Antibody Fv design against archaeal ribosomal protein uL29

Target, archaeal large ribosomal subunit protein uL29: MAIIRKSELKVIKVEEASNKLVELKKELMKYNAQIAIGTVPENAGKIREIKKTIARLNNKIMEAEKKR

Starting Fv, numbered sequentially along each chain: VH: EVQLVESGGGLVQPGGSLRLSCSASGFFFHIREMHWVRQVPGKGLVWISFTNQDGSDKAYADSVRGRFIISRDNAKNTLYLEMNNLRGEDTAVYYCARGLMNLDDWGQGTLVTVSS VL: DIQLTQSPDSLAVSLGERATINCKSSQSLDNGFQAPDGLNWYQQRPGQPPRLLIHWASDRASGVPDRFSGSGFGTDFTLTITSLQAEDVAIYYCQQSNVDPWTFGQGTKLEIK

Predicted starting complex, target first:
Amino acid sequence: MAIIRKSELKVIKVEEASNKLVELKKELMKYNAQIAIGTVPENAGKIREIKKTIARLNNKIMEAEKKR
Amino acid sequence: EVQLVESGGGLVQPGGSLRLSCSASGFFFHIREMHWVRQVPGKGLVWISFTNQDGSDKAYADSVRGRFIISRDNAKNTLYLEMNNLRGEDTAVYYCARGLMNLDDWGQGTLVTVSS
Amino acid sequence: DIQLTQSPDSLAVSLGERATINCKSSQSLDNGFQAPDGLNWYQQRPGQPPRLLIHWASDRASGVPDRFSGSGFGTDFTLTITSLQAEDVAIYYCQQSNVDPWTFGQGTKLEIK
């Protein structure tokens, strides 16, 4: 299940994208800490989706920056 | 084009203070996380500190915690590092860098020399 | 703290040949699915600041030639440079951003033989 739908991504503003990136980074770091102490996160599939969403949001911000 | 330009380095005595600046252009500074990384001449890279977009979340390497203060002024597109109670081991080139999960742009660095 | 150990400390490779640099992490960086998280590679040419080459262990940064590639998982990661060119003379660093504090490997110096 996608964290951000394609249609939402299309219209997201850079400020919203940045705030979402901060949330996703915090969530990913929480999973990494769980793994570091030897536990397996229950929702490991979400980790992959978080990484994918971070990439999509970063691309959106970079696109906007190229346009000025 | 992304540009990061550090300034404020120089020679300072042990126990002294120095304030570094990093002027940013070519990207939306106010929505990007920023970092300081240092490099002792002839040695490797060491991460020092980061701040999130609005300065509300900050972190420091143990070696500088309590002595260095990272801050940013988004109206001026500028990142700062206030360095207090400087020691010989703080002698290094200091880089500002941008990134969330990596460091995708770096400045040219500014040299800080702490010597009696 | 996660310690990153690079090998070799230095190497010399003939132009056009392949260079291989290894990075070993004191703790696994693998979080279980599909790409190791937070393992990055940087190039630092003489007199220049570092430049991001690879992030997420294997993804090339924008503008990086495809002769640079990253691979690996868990504790063992590799930077490979094919068709080595003169401008590839540099020190290469791996770096992890999985766990605070962020840490770098000690660097690997690449020279032309």

All structures and binding effects here were predicted by computer, not measured.

1. The first mutant of the starting template combined heavy-chain Arg98Pro and light-chain Ala35Ser, whose original residues grazed target Glu65 and Lys51, respectively. Predicted affinity fell, and the template stayed. The mutant could not be placed reliably on the target, so no contacts explained the loss.

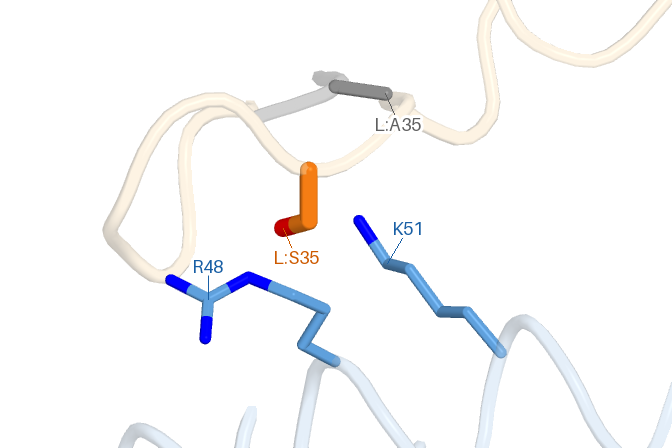
Light-chain Ala35Ser (old side chain gray, new orange) with target Arg48 and Lys51 (blue). Throughout, dashed lines are the polar contacts of just the one model drawn; only those that persist from model to model count as bonds in the text.

2. Light-chain Asn98Leu and Asp100Tyr replaced an asparagine whose backbone hydrogen-bonded to target Asn32 and an aspartate that brushed target Met29. The pair was predicted to stabilize the complex and entered the template. Leu98 kept the backbone bond and packed against target Asn32, while Tyr100 hydrogen-bonded to target Lys25 and lay against Met29. Tyrosine probably suited this mixed patch by offering both a hydroxyl and a nonpolar ring.

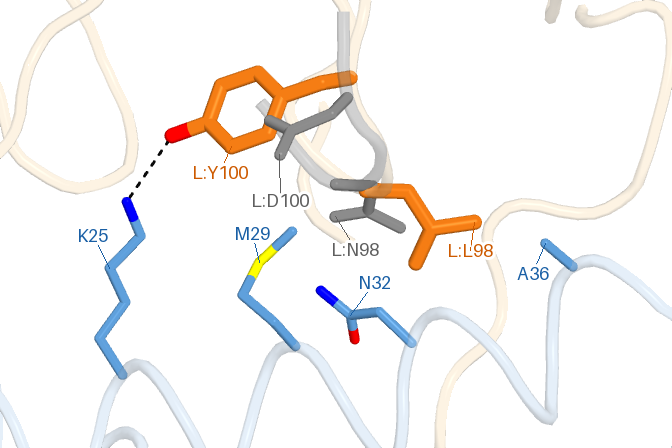
Light-chain Asn98Leu and Asp100Tyr with target Lys25, Met29, Asn32 and Ala36.

3. Heavy-chain Leu100Phe changed a contact with target Lys25, and light-chain Leu98Asn restored the original neighbor of target Asn32. Predicted affinity was about level, and neither swap was kept. Phe100 added target Leu21 and Ile54, but heavy-chain Met101 lost target Leu28, so gains and losses may have cancelled.

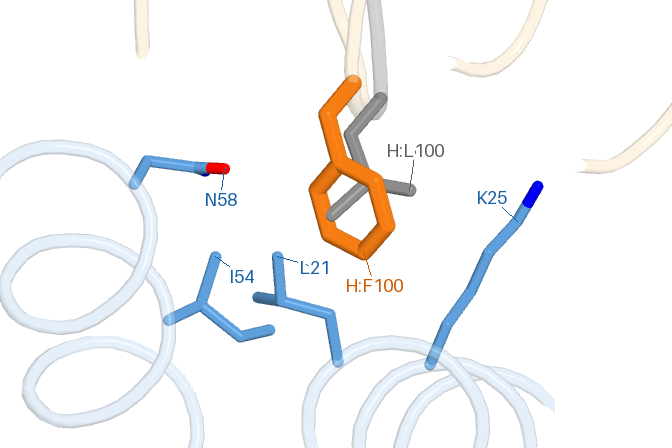
Heavy-chain Leu100Phe with target Leu21, Lys25, Ile54 and Asn58.

4. Heavy-chain Leu100Trp, Met101Phe and Asn102Trp came with light-chain Asn31Leu. Leu100 had touched target Lys25, Met101 target Lys25, Leu28 and Met29, and Asn102 nothing consistently; Asn31 had hydrogen-bonded to target Asn32 and Lys51 and touched Ile35 and Ile47. Expected to be a stronger binder, this mutant became the template. Trp100 and Phe101 together covered target Leu21, Lys25, Ile54 and Ile61, Trp102 skimmed target Asn58, and Leu31 nestled among target Leu28, Tyr31, Asn32, Ile35 and Ile47. Burying more nonpolar helix surface likely helped, though no swap could be singled out.

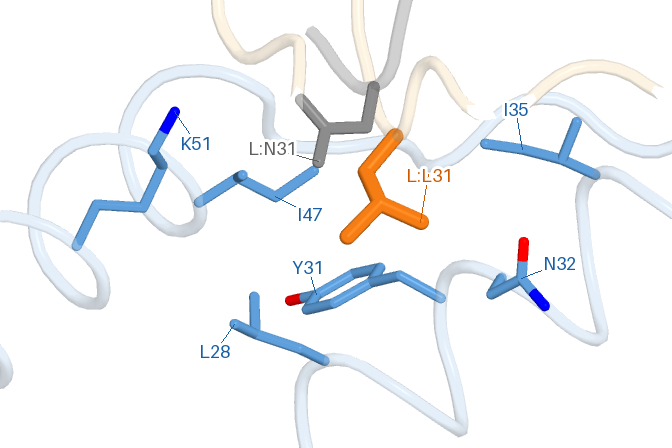
Light-chain Asn31Leu with target Leu28, Tyr31, Asn32, Ile35, Ile47 and Lys51.

5. The light-chain swaps were Asp30Glu, Trp56Tyr and Tyr100Ala. Asp30 had grazed target Ile35, Trp56 had rested on target Lys51 and Ile54, and Tyr100 had held target Lys25 and Met29. The predicted effect was negative, and all were dropped. Glu30 remained peripheral, Tyr56 hardly reached its partners, and Ala100 had no lasting contact. Shrinking the two aromatic side chains probably cost packing.

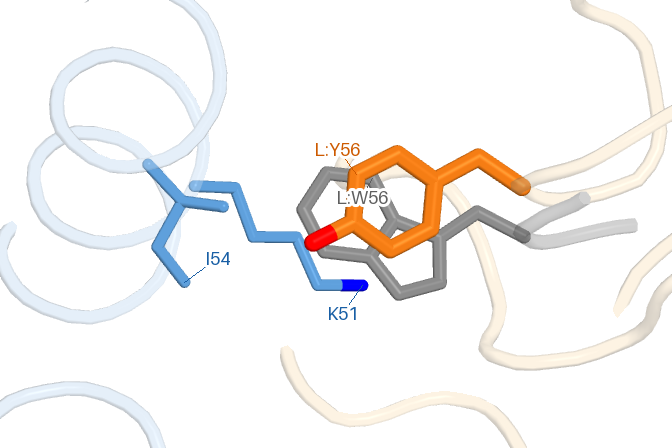
Light-chain Trp56Tyr with target Lys51 and Ile54.

6. Heavy-chain Trp100Ile and Phe101Met removed the rings covering target Leu21, Lys25, Ile54 and Ile61, alongside light-chain Leu98Asn at target Asn32. The set was predicted to destabilize the complex and was discarded. Ile100 and Met101 together added target Val22 but lost Ile61, while Asn98 hydrogen-bonded to target Asn32. Aliphatic side chains may have filled the space between the helices less well than rings.

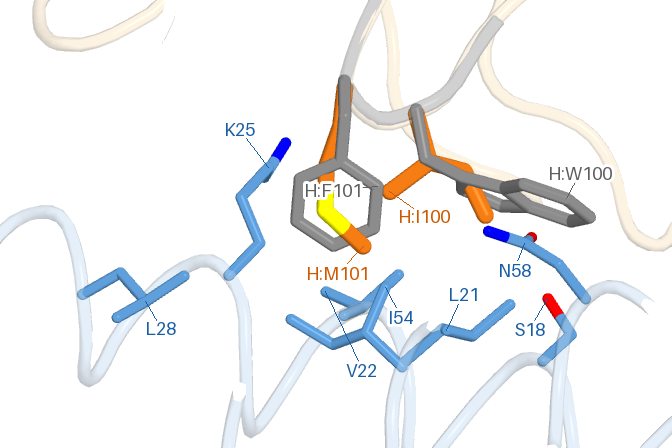
Heavy-chain Trp100Ile and Phe101Met with target Leu21, Val22, Lys25, Ile54 and nearby residues.

7. This mutant carried heavy-chain Phe28Arg, Phe50Leu and Gln53Ile. Phe28 had packed against target Val14, Ala64, Glu65 and Arg68, Phe50 had brushed target Lys25, and Gln53 had hydrogen-bonded to target Ser18. Predicted affinity fell, leaving the template unchanged. Arg28 kept target Val14 and a backbone bond to Glu65, but brought positive charge close to Arg68. Leu50 lost contact, and Ile53 could not supply the hydrogen bond. Repulsion and lost contacts plausibly both contributed.

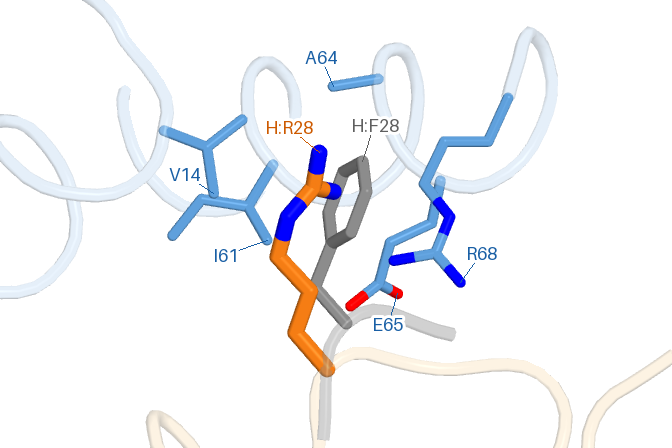
Heavy-chain Phe28Arg with target Val14, Ile61, Ala64, Glu65 and Arg68.

8. Heavy-chain Ile31Val trimmed a residue touching target Val14, Glu15, Ser18 and Ile61. With it came light-chain Asp30Ser, at the edge of target Ile35, and light-chain Gly38Asp, at a position without steady contact. Predicted affinity rose, and the template took all three. Val31 packed only against target Ser18 and Ser30 stayed marginal, but Asp38 formed a salt bridge with target Lys51. That charge pair was a likely contributor, although it was not tested alone.

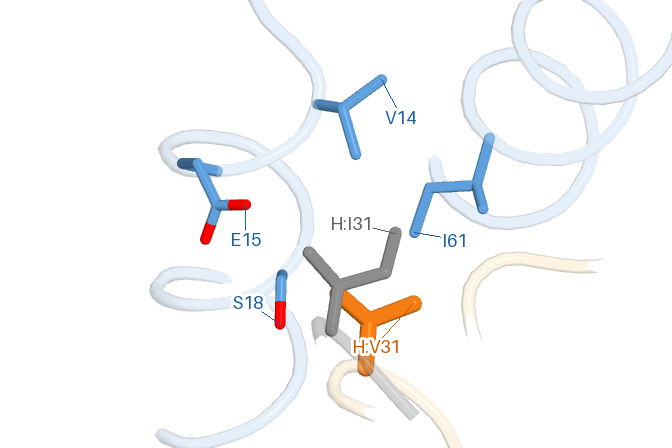
Heavy-chain Ile31Val with target Val14, Glu15, Ser18 and Ile61.

9. Heavy-chain Phe27Arg replaced a residue that lay against target Glu65 and bonded through its backbone to Arg68; light-chain Asp38Ser replaced the partner of target Lys51. The predicted effect was strongly negative, and neither was kept. Arg27 sat near the like-charged target Arg68, and Ser38 could not maintain the salt bridge, suggesting an electrostatic cost at both sites.

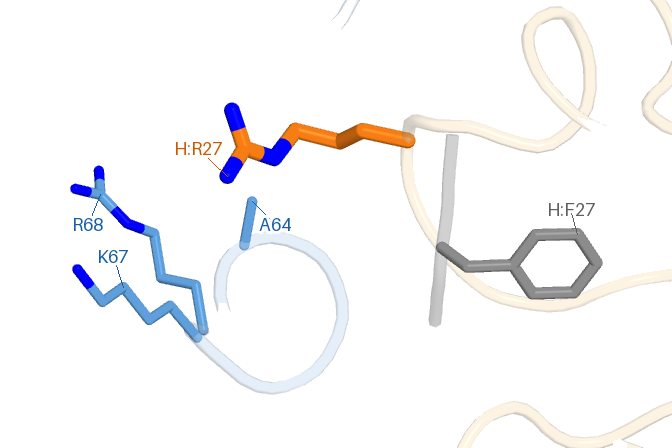
Heavy-chain Phe27Arg with target Ala64, Lys67 and Arg68, the old binder overlaid on the new pose.

10. Heavy-chain His30Tyr altered a hydrogen-bond partner of target Glu15, and light-chain Leu98Asn a residue packed against target Asn32 and Ile35. The mutant was expected to be a weaker binder and was set aside. Tyr30 touched target Glu15 without bonding, while Asn98 traded its packing for another hydrogen bond to target Asn32. Either loss could have outweighed that bond.

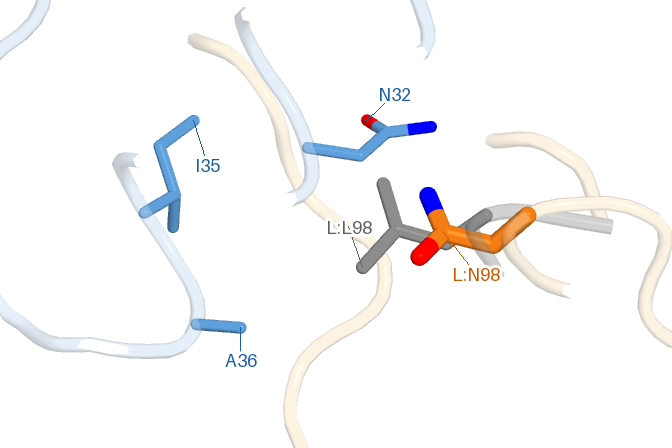
Light-chain Leu98Asn with target Asn32, Ile35 and Ala36.

11. Heavy-chain Trp100Phe was made alone, where tryptophan had contacted target Leu21, Asn58 and Ile61 and made a backbone bond to Lys25. The predicted effect was positive, and the swap joined the template. Phe100 settled against target Leu21, Lys25 and Ile54, and heavy-chain Phe101 exchanged target Ile54 for Met29. The smaller ring apparently fitted better between the helices. It had brought no net gain in mutant 3, but there it replaced leucine, had different neighbors and accompanied another swap.

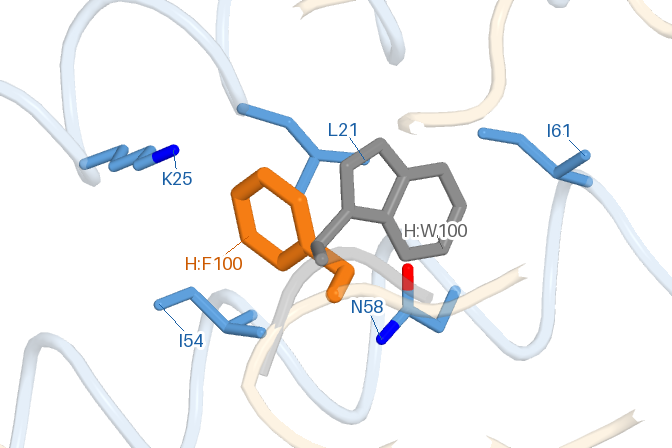
Heavy-chain Trp100Phe with target Leu21, Lys25, Ile54, Asn58 and Ile61.

12. Light-chain Ser28Thr added a methyl group to a residue just within reach of target Ile35. The predicted effect was neutral, so serine stayed. Threonine made the same glancing contact, probably too peripheral to matter.

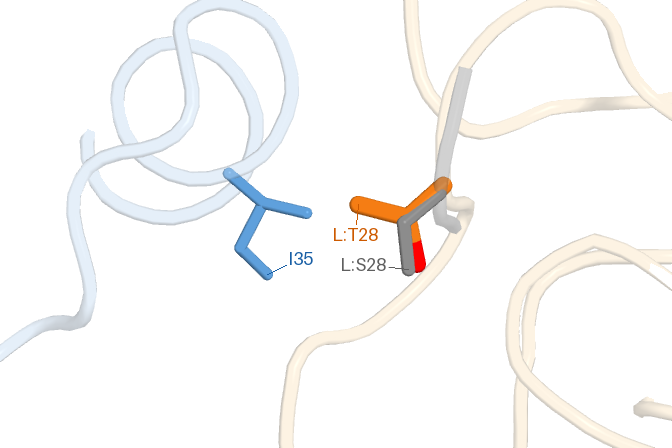
Light-chain Ser28Thr with target Ile35.

13. Light-chain Asp38Glu lengthened the acid paired with target Lys51, and light-chain Leu98Glu put a charge where leucine met target Asn32, Ile35 and Ala36. Predicted affinity fell sharply, and the template stood. Both glutamates formed salt bridges with target Lys51, but Glu98 lost target Asn32 and Ala36. A second acid on one lysine seemingly could not repay the lost packing and backbone bond.

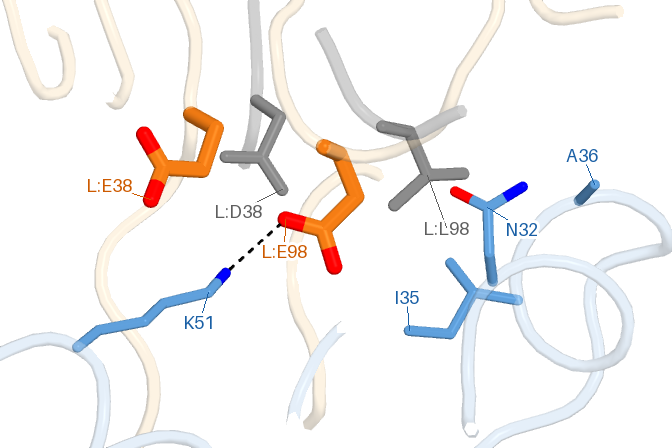
Light-chain Leu98Glu and Asp38Glu with target Asn32, Ile35, Ala36 and Lys51.

14. Heavy-chain Gln53Tyr was paired with light-chain Pro36Asp. Gln53 had skimmed target Ser18, Leu21 and Val22, while Pro36 had held target Lys51 through packing and a backbone bond. The swaps were predicted to destabilize the complex greatly and were dropped. Tyr53 met target Val22 and Asp36 formed salt bridges with target Arg48 and Lys52, but the binder shifted, and heavy-chain His30 and Val31 lost contacts. Removing proline may have loosened a loop that helped set the pose.

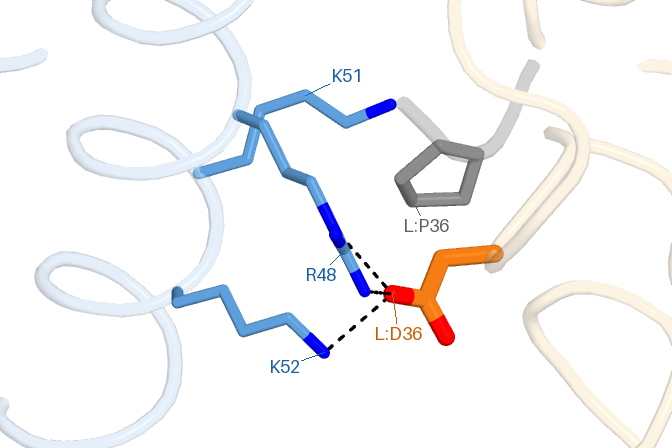
Light-chain Pro36Asp with target Arg48, Lys51 and Lys52.

15. Heavy-chain His30Asn, Val31Tyr and Phe50Asp were combined. His30 had bonded to target Glu15, Val31 had touched target Val14, Ser18 and Ile61, and Phe50 had grazed target Lys25. A much weaker binder was expected, and none was retained. Asn30 lost contact, Tyr31 reached target Glu15 instead of Ile61, and Asp50 gained no salt bridge. The missing hydrogen bond and a bulky ring in a small site were plausible causes.

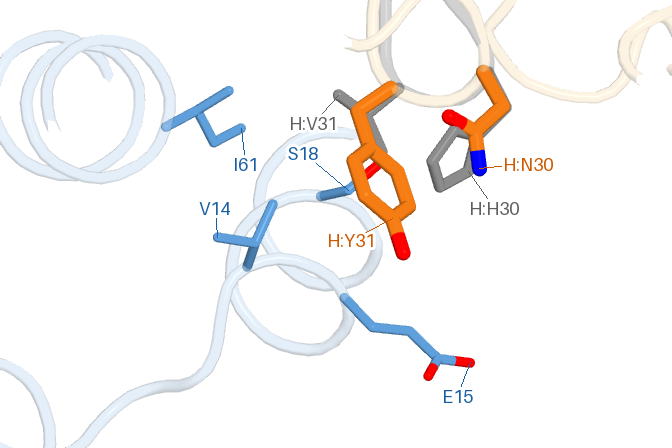
Heavy-chain Val31Tyr and His30Asn with target Val14, Glu15, Ser18 and Ile61.

16. Heavy-chain Phe27Glu and Val31Gln accompanied light-chain Leu98Ser. Phe27 had brushed target Glu65 and Arg68, Val31 had met target Val14, Ser18 and Ile61, and Leu98 had covered target Asn32, Ile35 and Ala36. Predicted affinity dropped steeply, and the template was unchanged. Glu27 paired with target Arg68 and Gln31 hydrogen-bonded to target Ser18, but Ser98 scarcely reached target Asn32, and heavy-chain Phe28 and His30 lost their hydrogen bonds. The new polar contacts presumably could not offset these losses.

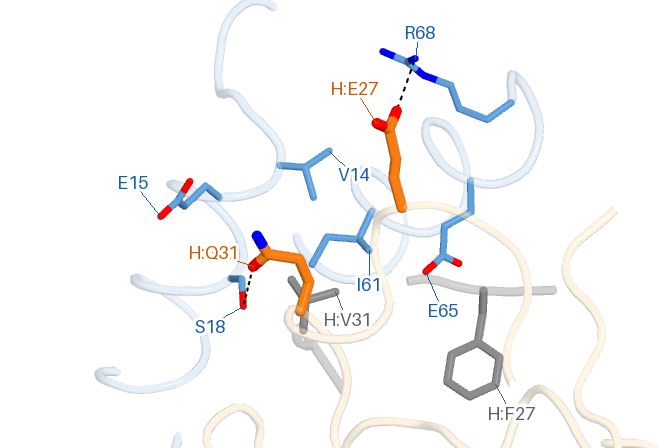
Heavy-chain Val31Gln and Phe27Glu with target Val14, Glu15, Ser18, Ile61, Glu65 and Arg68.

17. Light-chain Tyr100His alone replaced the ring that hydrogen-bonded to target Lys25 and packed against it and Met29. The predicted effect was large and negative, so tyrosine stayed. Histidine made no stable contact, like alanine in mutant 5, suggesting that this site needed tyrosine's reach and hydroxyl rather than just any ring.

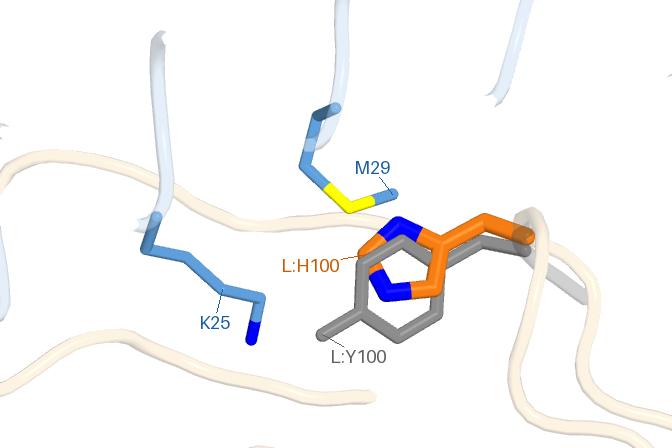
Light-chain Tyr100His with target Lys25 and Met29.

18. Heavy-chain Phe28Leu and Phe101Tyr came with light-chain Leu31Tyr. Phe28 had covered target Val14, Ala64, Glu65 and Arg68, Phe101 target Lys25, Leu28 and Met29, and Leu31 target Ile35, Val40 and Pro41. Predicted affinity hardly moved, and the template stayed. The heavy-chain replacements lost target Ala64 and Met29. Light-chain Tyr31 left the target loop, hydrogen-bonding to target Asn32 and touching Ile35, Ile47 and Lys51, which perhaps compensated.

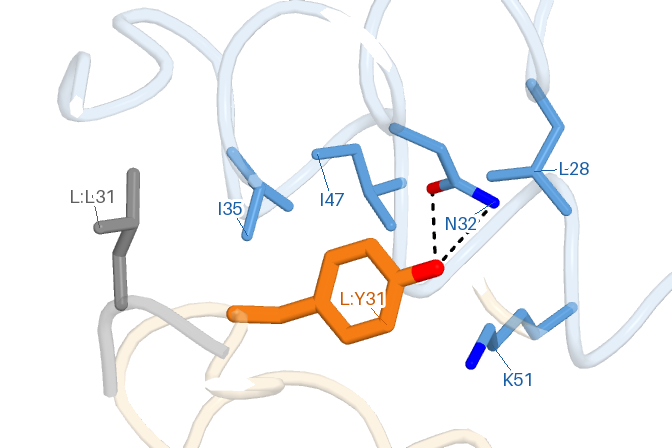
Light-chain Leu31Tyr with target Leu28, Asn32, Ile35, Ile47 and Lys51, the old binder overlaid on the new pose.

The best design overall was mutant 11: VH: EVQLVESGGGLVQPGGSLRLSCSASGFFFHVREMHWVRQVPGKGLVWISFTNQDGSDKAYADSVRGRFIISRDNAKNTLYLEMNNLRGEDTAVYYCARGFFWLDDWGQGTLVTVSS VL: DIQLTQSPDSLAVSLGERATINCKSSQSLSLGFQAPDDLNWYQQRPGQPPRLLIHWASDRASGVPDRFSGSGFGTDFTLTITSLQAEDVAIYYCQQSLVYPWTFGQGTKLEIK

It was expected to be a far stronger binder than the starting Fv, with a confidently modelled interface. It carried heavy-chain Ile31Val, Leu100Phe, Met101Phe and Asn102Trp, and light-chain Asp30Ser, Asn31Leu, Gly38Asp, Asn98Leu and Asp100Tyr.

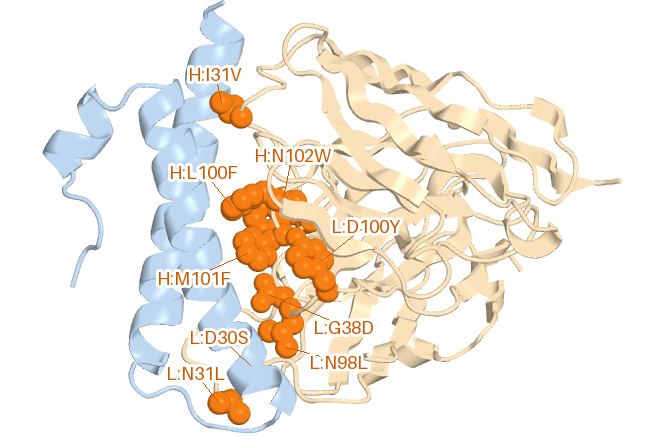
The final complex, with the target pale blue, the binder pale orange and side chains changed from the start as orange spheres.

The predictions favored an aromatic center, with heavy-chain Phe100 and Phe101 over target Leu21, Lys25, Leu28, Met29 and Ile54. Light-chain Tyr100 hydrogen-bonded to target Lys25, which also paired with heavy-chain Glu33. Single swaps supported heavy-chain Phe100 over tryptophan and light-chain Tyr100 over histidine; other preferences were inferred from combined swaps and contacts.

On the light-chain side, the favored design placed nonpolar Leu31 and Leu98 around target Ile35, and surrounded target Lys51 with rigid Pro36, acidic Asp38 and the broad ring of Trp56. On the heavy-chain side, it kept hydrophobic Phe28 and compact Val31 against target Val14, with His30 bonding to target Glu15 and Arg32 pairing with target Glu65. The predictions disfavored mutants that put positive charge near target Arg68, shrank light-chain Trp56 or Tyr100, or gave up close packing for extra salt bridges and hydrogen bonds.